Mutations in a nanobody against a DUF5071 domain-containing protein

The target was a DUF5071 domain-containing protein from Alphaproteobacteria: MTQEAVSRLCRIVPVLSDQLGPAQLDAAVRLLDALVHPLSSDDIRALMRLLPREGDLAHGLNWTILHAIEASPDWPLWDTLEDRESERVRIFLVRLANDGCHPPWERGEG

The starting nanobody, numbered sequentially along its chain, was: QVQLQESGGGLVQAGGSLRLSCAASGNTSRIYFMGWYRQAPGKEREFVAAIDTDGDTGYADSVKGRFTISRDNAKNTVYLQMNSLKPEDTAVYYCASGGLKYWGQGTQVTVSS

Computed backbone of the complex, before any changes:
């Protein structure tokens, strides 16, 4: 089950973007500020669906969401990171690799 | 609470350069990105550039190749180097952080032809 702030974010738009109107942007900022941390696995999955499409930063809110997800003890959720065609997946994978964390399917034979 | 202070604005001729600074103070432990936004008279505020704590950057299409954002983690300061300035870049430039919760008071940039 997702927390209320996450559920409300999902009702603003299906995807956050640089194209949010001022009222939508203000609402997103307030809801992101109201998140209860650490995020649950359900919260992470919902927020990953809201991340902006390739080439879009949602005014920088992409990084607010990204850092909130990465701070969760449930992260990484490797099953959410299988589609390398997704820029957001590639961004997470590069950041995990920089921290020495590699997906199970890419680690060598132990 | 976080305080943001911009500096470096001014009047410059088209084709010239300016460097803006934004210093963050207060409780900066949860600042994950800092960005620059600008507002021209009669227009909505627009995104210019942002940098996250890991050094990843993003730019609006209108400034790509002309503006460079950078940071000095020791000083909790970000910089916006603005080259090849055009009259269209005239605006009040704002620094923002804390997921866009904290905003500076702005610094005026005026580009004359």
């Amino acid at each position: 089950m997702t927390q209320e702030a996450v559920s409300r974010l999902c009702r603003i738009v299906p995807v956050l973007s640089d194209q949010l109107g001022p009222a939508q942007l203000d609402a997103a900022v307030r809801l992101l500020d109201a998140l209860v941390h650490p995020l649950s696995s359900d919260d992470i999955r919902a927020l990953m669906r809201l991340l902006p499409r390739e080439g879009d930063l949602a005014h920088g809110l992409n990084w607010t969401i990204l850092h909130a997800i990465e701070a969760s003890p449930d992260w990484p959720l490797w099953d959410t990171l299988e589609d390398r065609e997704s820029e957001r997946v590639r961004i997470f994978l590069v950041r995990l690799a920089n921290d020495g964390c590699h997906p199970p399917w890419e680690r060598g034979e132990g | 609470q976080v305080q943001l202070q911009e500096s470096g604005g001014g009047l410059v001729q088209a084709g010239g350069s300016l460097r803006l600074s934004c210093a963050a103070s207060g409780n900066t432990s949860r600042i994950y990105f800092m960005g620059w936004y600008r507002q021209a008279p009669g227009k909505e505020r627009e995104f210019v550039a942002a940098i996250d704590t890991d050094g990843d950057t993003g730019y609006a299409d209108s400034v790509k190749g002309r503006f460079t954002i950078s940071r000095d983690n020791a000083k909790n300061t970000v910089y916006l180097q603005m080259n090849s300035l055009k009259p269209e870049d005239t605006a009040v430039y704002y620094c923002a952080s804390g997921g866009l919760k904290y905003w500076g008071q702005g610094t005026q940039v005026t580009v004359s032809s």

All structures and binding effects described here were computed, not measured.

The first mutant changed the binder's Gly99 to Ser in CDR3, where the glycine only grazed the target's Val29, Leu61 and Thr64. It was predicted to bind on par with the starting design. Serine packed against Thr64 and hydrogen-bonded to it, apparently for no net gain, so the starting sequence remained the working design.

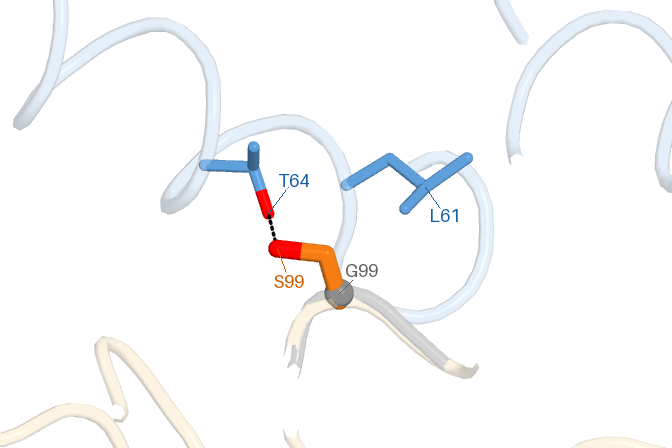
Gly99 to Ser beside target Leu61 and Thr64, with the old residue gray, the new one orange and the target's residues blue. Here and below, any dashes link polar atoms that lie close in one sampled model; only those that persist from model to model count as bonds in the text.

Next came Phe33 to Leu in CDR1 with Leu100 to Met in CDR3. Phe33 had rested on the target's Gly60 and Trp63, and Leu100 on its Val29 and Leu61. With both mutations made, predicted recognition deteriorated sharply. The nanobody could not be placed reliably, and either altered hydrophobic contact might have been responsible.

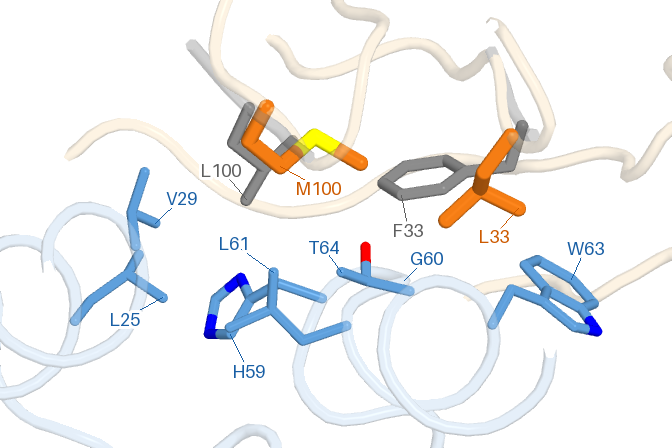
Phe33 to Leu and Leu100 to Met, overlaid on the earlier pose, near target Val29, Gly60, Leu61 and Trp63.

Phe33 to Trp, at that same contact with target Gly60 and Trp63, was paired with Asp54 to Arg in CDR2, where the aspartate formed a salt bridge with target Arg95. As modeled, the pair appeared to enhance binding, and both entered the working design. Trp33 kept the packing and added a hydrogen bond to target Thr64. Arg54 lay against Arg95 despite their like charges, hydrogen-bonded to its backbone and made a salt bridge with target Asp99. The binder's Asp52 also gained a hydrogen bond to target His67. The new polar contacts probably helped, though this mutant could not divide the credit.

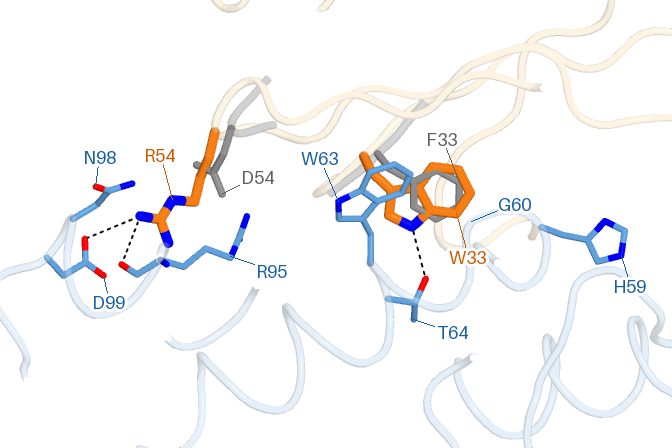
Phe33 to Trp and Asp54 to Arg, with target Trp63, Thr64, Arg95 and Asp99.

Asp52 to Trp replaced a CDR2 residue that touched target Trp63, hydrogen-bonded to His67 and paired with Arg95. This mutant was expected to bind far more weakly than the working design. No dependable complex emerged, perhaps because a bulky, neutral ring could not stand in for a small acid.

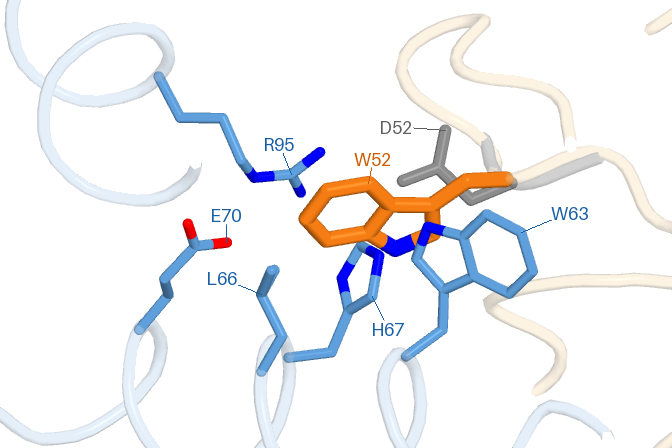
Asp52 to Trp, overlaid on the earlier pose, among target Trp63, His67 and Arg95.

Arg30 to Asn, at a CDR1 position without lasting target contact, came with Leu100 to Ile, at the contact with target Val29 and Leu61. With these in place, computed recognition fell steeply, and the binding geometry was uncertain. Leu100 seemed the likelier cause, given its location, but the two were not separated.

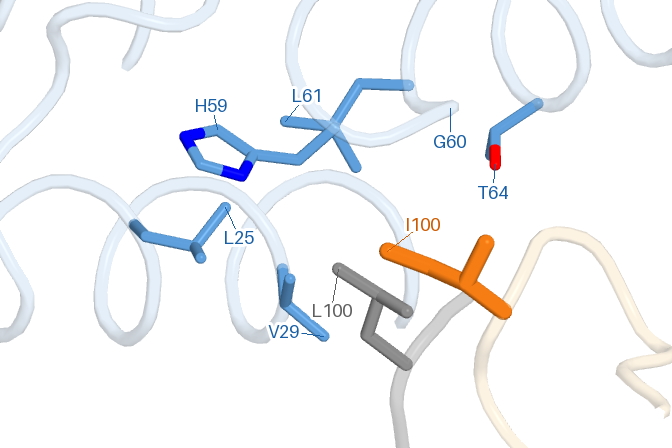
Leu100 to Ile near target Leu25, Val29 and Leu61.

Gly99 to Asn returned to the glycine that skimmed target Val29, Leu61 and Thr64. In the model it impaired binding severely and left no convincing arrangement. Since serine had been tolerated, there may have been room for only a very small side chain.

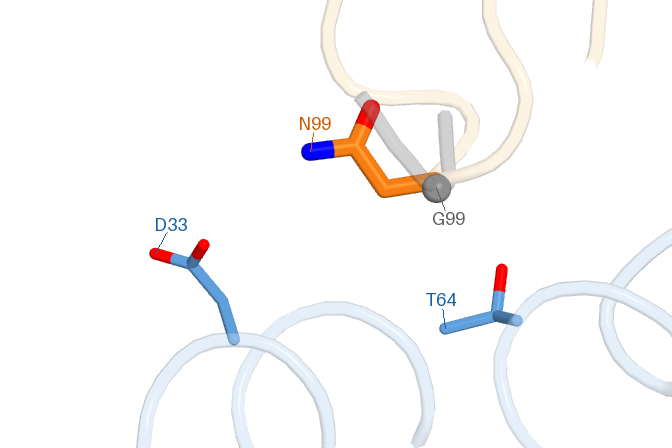
Gly99 to Asn with target Asp33 and Thr64.

Trp33 to His was combined with Asp56 to Trp in CDR2. Trp33 had contacted target Gly60, Trp63 and Thr64, while Asp56 formed a salt bridge with target Arg95. Predicted binding was much weaker, with no trustworthy structure. A smaller ring at 33, extra bulk at 56, or both could have spoiled the fit.

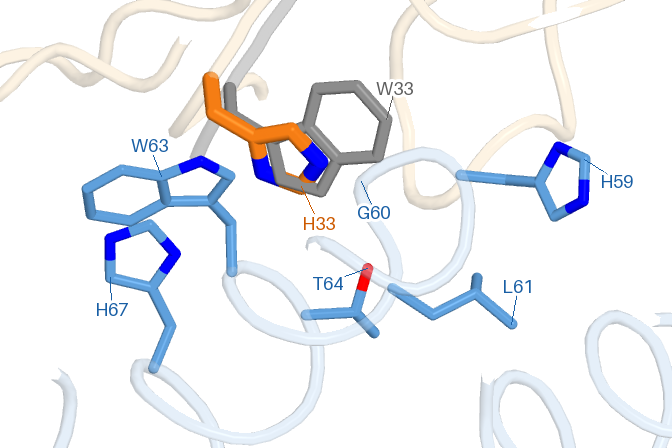
Trp33 to His beside target Gly60, Trp63 and Thr64.

Thr57 to Pro altered a CDR2 residue that just brushed target Trp63. Once it was made, modeled recognition worsened greatly. Proline brushed Trp63 too, so the contacts offered no explanation, although its rigid backbone may have strained the loop.

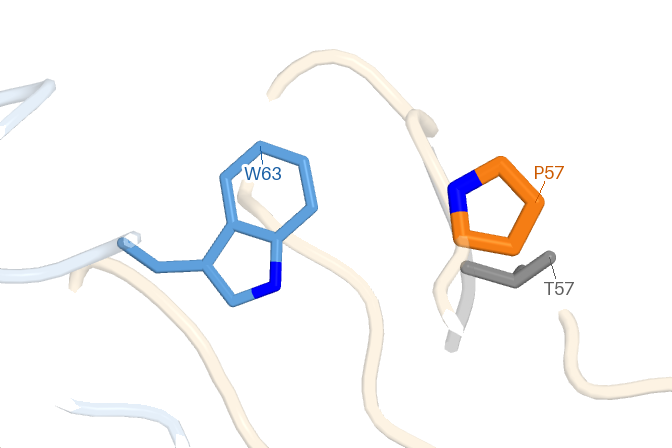
Thr57 to Pro next to target Trp63.

Leu100 to Val shortened the side chain lying against target Val29 and Leu61. The calculation suggested badly impaired binding and gave no reliable placement. Valine, which branches closer to the backbone, probably could not reach that hydrophobic patch as leucine did.

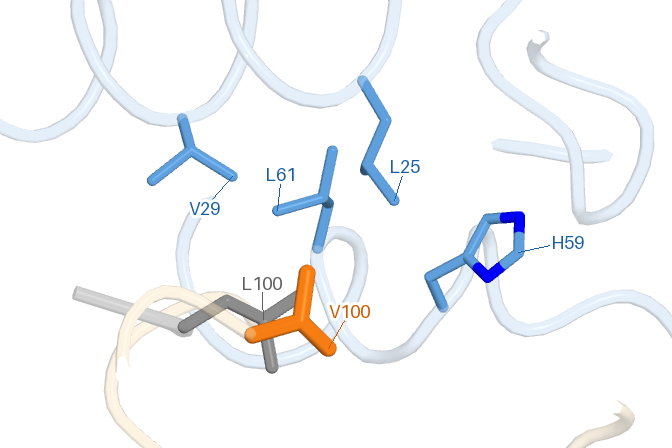
Leu100 to Val facing target Leu25, Val29 and Leu61.

Arg54 to Leu removed the arginine that engaged target Arg95 and Asp99. This mutant was predicted to bind far less well than the working design, and its orientation was unresolved. Leucine could supply neither the side-chain hydrogen bond nor the salt bridge, a plausible reason for the loss.

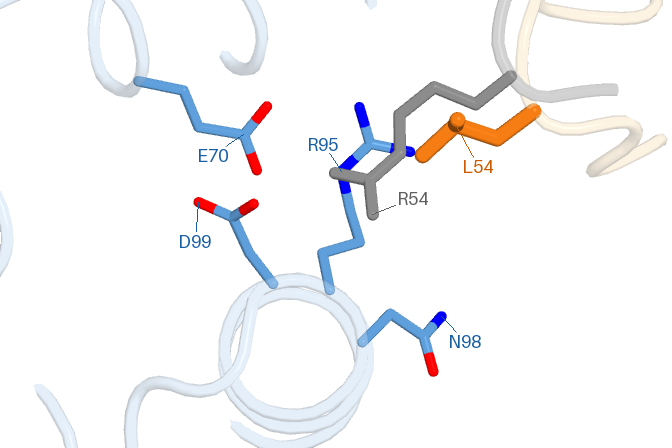
Arg54 to Leu with target Arg95, Asn98 and Asp99.

Asp56 to Ser changed one of the acids paired with target Arg95. With serine there, recognition was expected to deteriorate. Ser56 touched target Trp63 and hydrogen-bonded to Arg95, which apparently did not make up for the salt bridge.

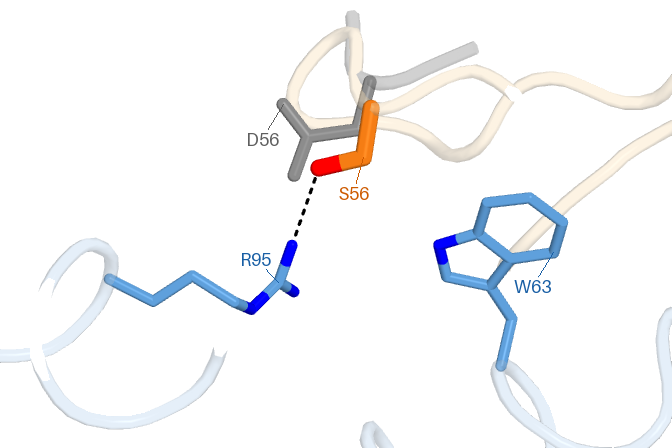
Asp56 to Ser near target Trp63 and Arg95.

Asp56 to Leu replaced the same partner of target Arg95. When modeled, it appeared to strengthen binding, and it joined the working design. Leu56 gave up the salt bridge and settled against target Trp63. Serine had touched that ring as well, so leucine's larger nonpolar surface probably made the trade worthwhile.

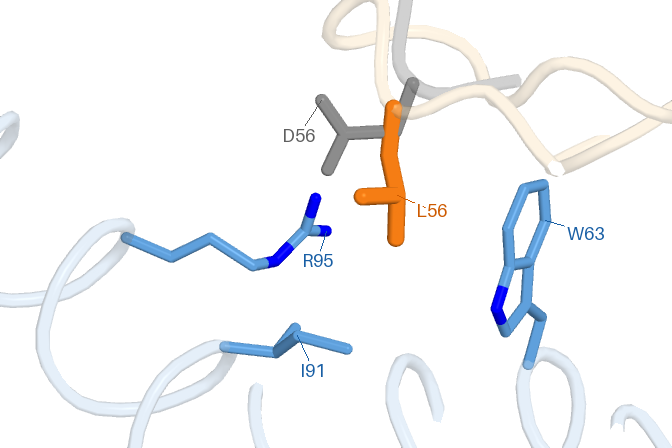
Asp56 to Leu near target Trp63, Ile91 and Arg95.

Asp52 to Tyr and Tyr59 to Phe came together in CDR2. Asp52 had engaged target Trp63, His67 and Arg95, whereas Tyr59 scarcely reached target Leu57. Computed binding was far weaker, and no clear binding mode emerged. The resemblance to the Trp52 mutant pointed toward loss of the small acid, without excluding a role for Phe59.

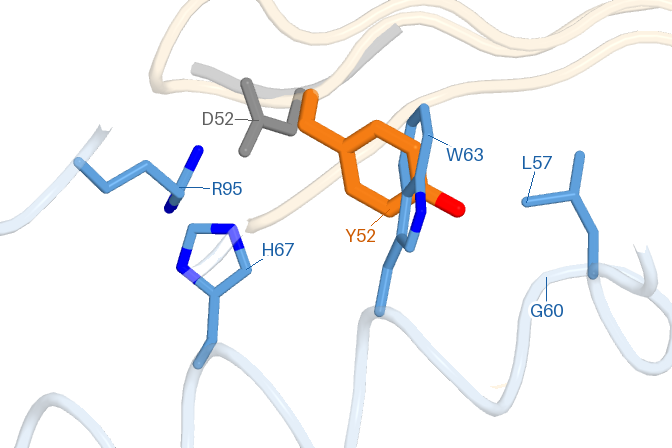
Asp52 to Tyr, overlaid on the earlier pose, among target Trp63, His67 and Arg95.

Leu100 to Gln put an amide where leucine met target Val29 and Leu61. With this mutation, predicted recognition declined drastically, and the complex could not be modeled with confidence. A polar group presumably suited those hydrocarbon side chains poorly.

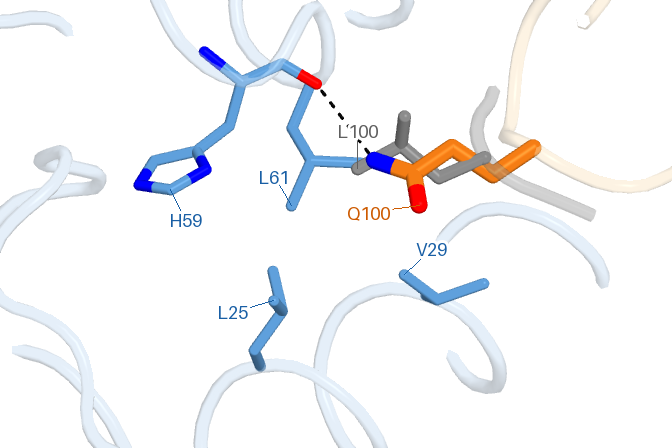
Leu100 to Gln facing target Leu25, Val29 and Leu61.

Tyr32 to Leu exchanged a CDR1 ring that leaned on target His67. In the model it enhanced binding, and it was carried forward. Leu32 still touched His67, the binder's Trp33 now packed there too, and the backbone of its Gly99 gained a hydrogen bond to target Thor64. The smaller side chain may have let neighboring residues sit closer.

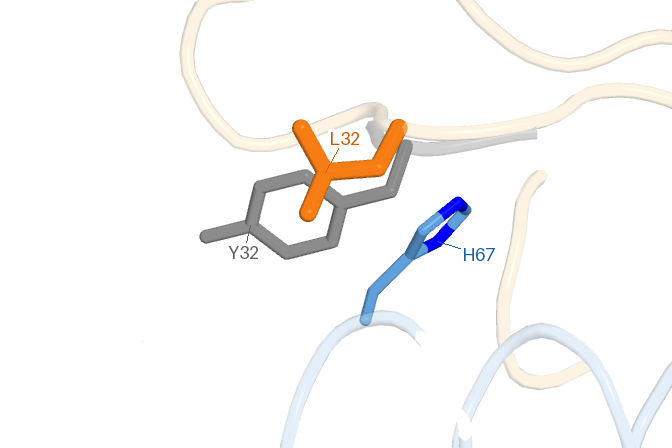
Tyr32 to Leu beside target His67.

Arg54 to Glu was paired with Leu56 to Gly, at the contacts with target Arg95 and Asp99 and with target Trp63, respectively. Much weaker binding was predicted, without a credible structure. Glutamate might have repelled Asp99, and glycine had no side chain to pack, but their separate effects were unknown.

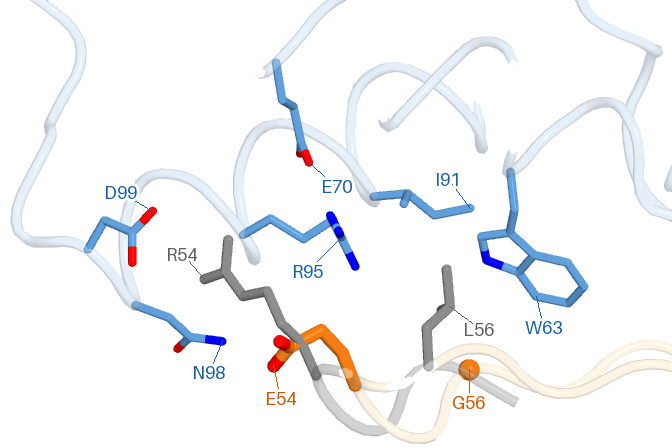
Arg54 to Glu and Leu56 to Gly, with target Trp63, Arg95 and Asp99.

Gly58 to Thr added a side chain where CDR2 lightly touched target Leu57 and Trp63. With threonine present, computed recognition dropped heavily, and the nanobody's position was uncertain. Those faint contacts explained little, though crowding or a backbone shape needing glycine was possible.

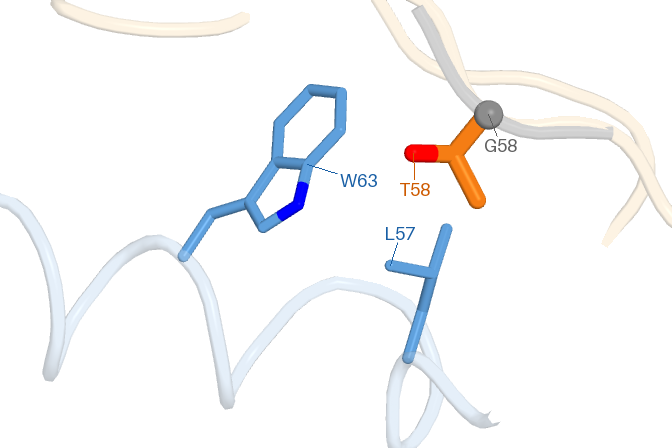
Gly58 to Thr, overlaid on the earlier pose, near target Leu57 and Trp63.

Trp33 to Phe restored the original residue where tryptophan covered target Gly60, Trp63 and His67 and hydrogen-bonded to Thr64. As modeled, it impaired binding greatly. Phenylalanine kept the packing partners, but the hydrogen bonds to Thor64 from both position 33 and the binder's Gly99 backbone disappeared. This isolated tryptophan's value in the working design and suggested that its indole NH mattered alongside its size.

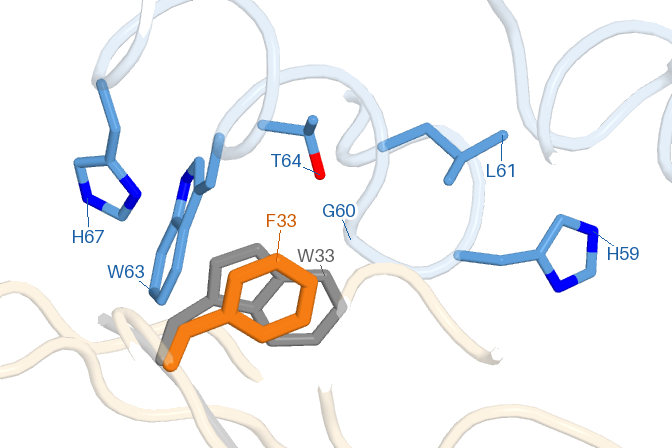
Trp33 to Phe among target Gly60, Trp63, Thr64 and His67.

The best design therefore carried Tyr32 to Leu, Phe33 to Trp, Asp54 to Arg and Asp56 to Leu. It was predicted to bind far better than the starting nanobody, through a confidently modeled interface.

Its sequence was: QVQLQESGGGLVQAGGSLRLSCAASGNTSRILWMGWYRQAPGKEREFVAAIDTRGLTGYADSVKGRFTISRDNAKNTVYLQMNSLKPEDTAVYYCASGGLKYWGQGTQVTVSS

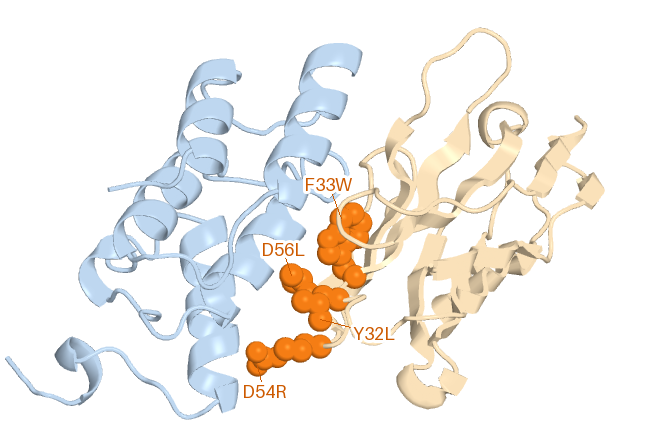
The final complex, with the target pale blue, the binder pale orange and the mutated side chains as orange spheres.

Overall, the predictions favored a binder that surrounded the target's Trp63 with nonpolar groups while meeting the polar residues nearby. In CDR1, that meant tryptophan at 33, to pack and hydrogen-bond to target Thr64, and leucine at 32 against target His67. In CDR2, it meant a small acid at 52 for target His67 and Arg95, arginine at 54 to reach target Asp99, and leucine at 56, joining Ala50 on the target's Trp63. In CDR3, it meant glycine or serine at 99 and leucine at 100 for target Val29 and Leu61. The binder's Tyr37, Phe47 and Lys101 also contacted target His59, Leu57 and Asp33, respectively, but were never varied.

The predictions argued against smaller side chains at 33, large aromatics at 52, leucine at 54, serine at 56, and shorter or polar residues at 100. They also disfavored proline at 57, threonine at 58 and asparagine at 99, so even positions that had hardly touched the target could not be changed freely.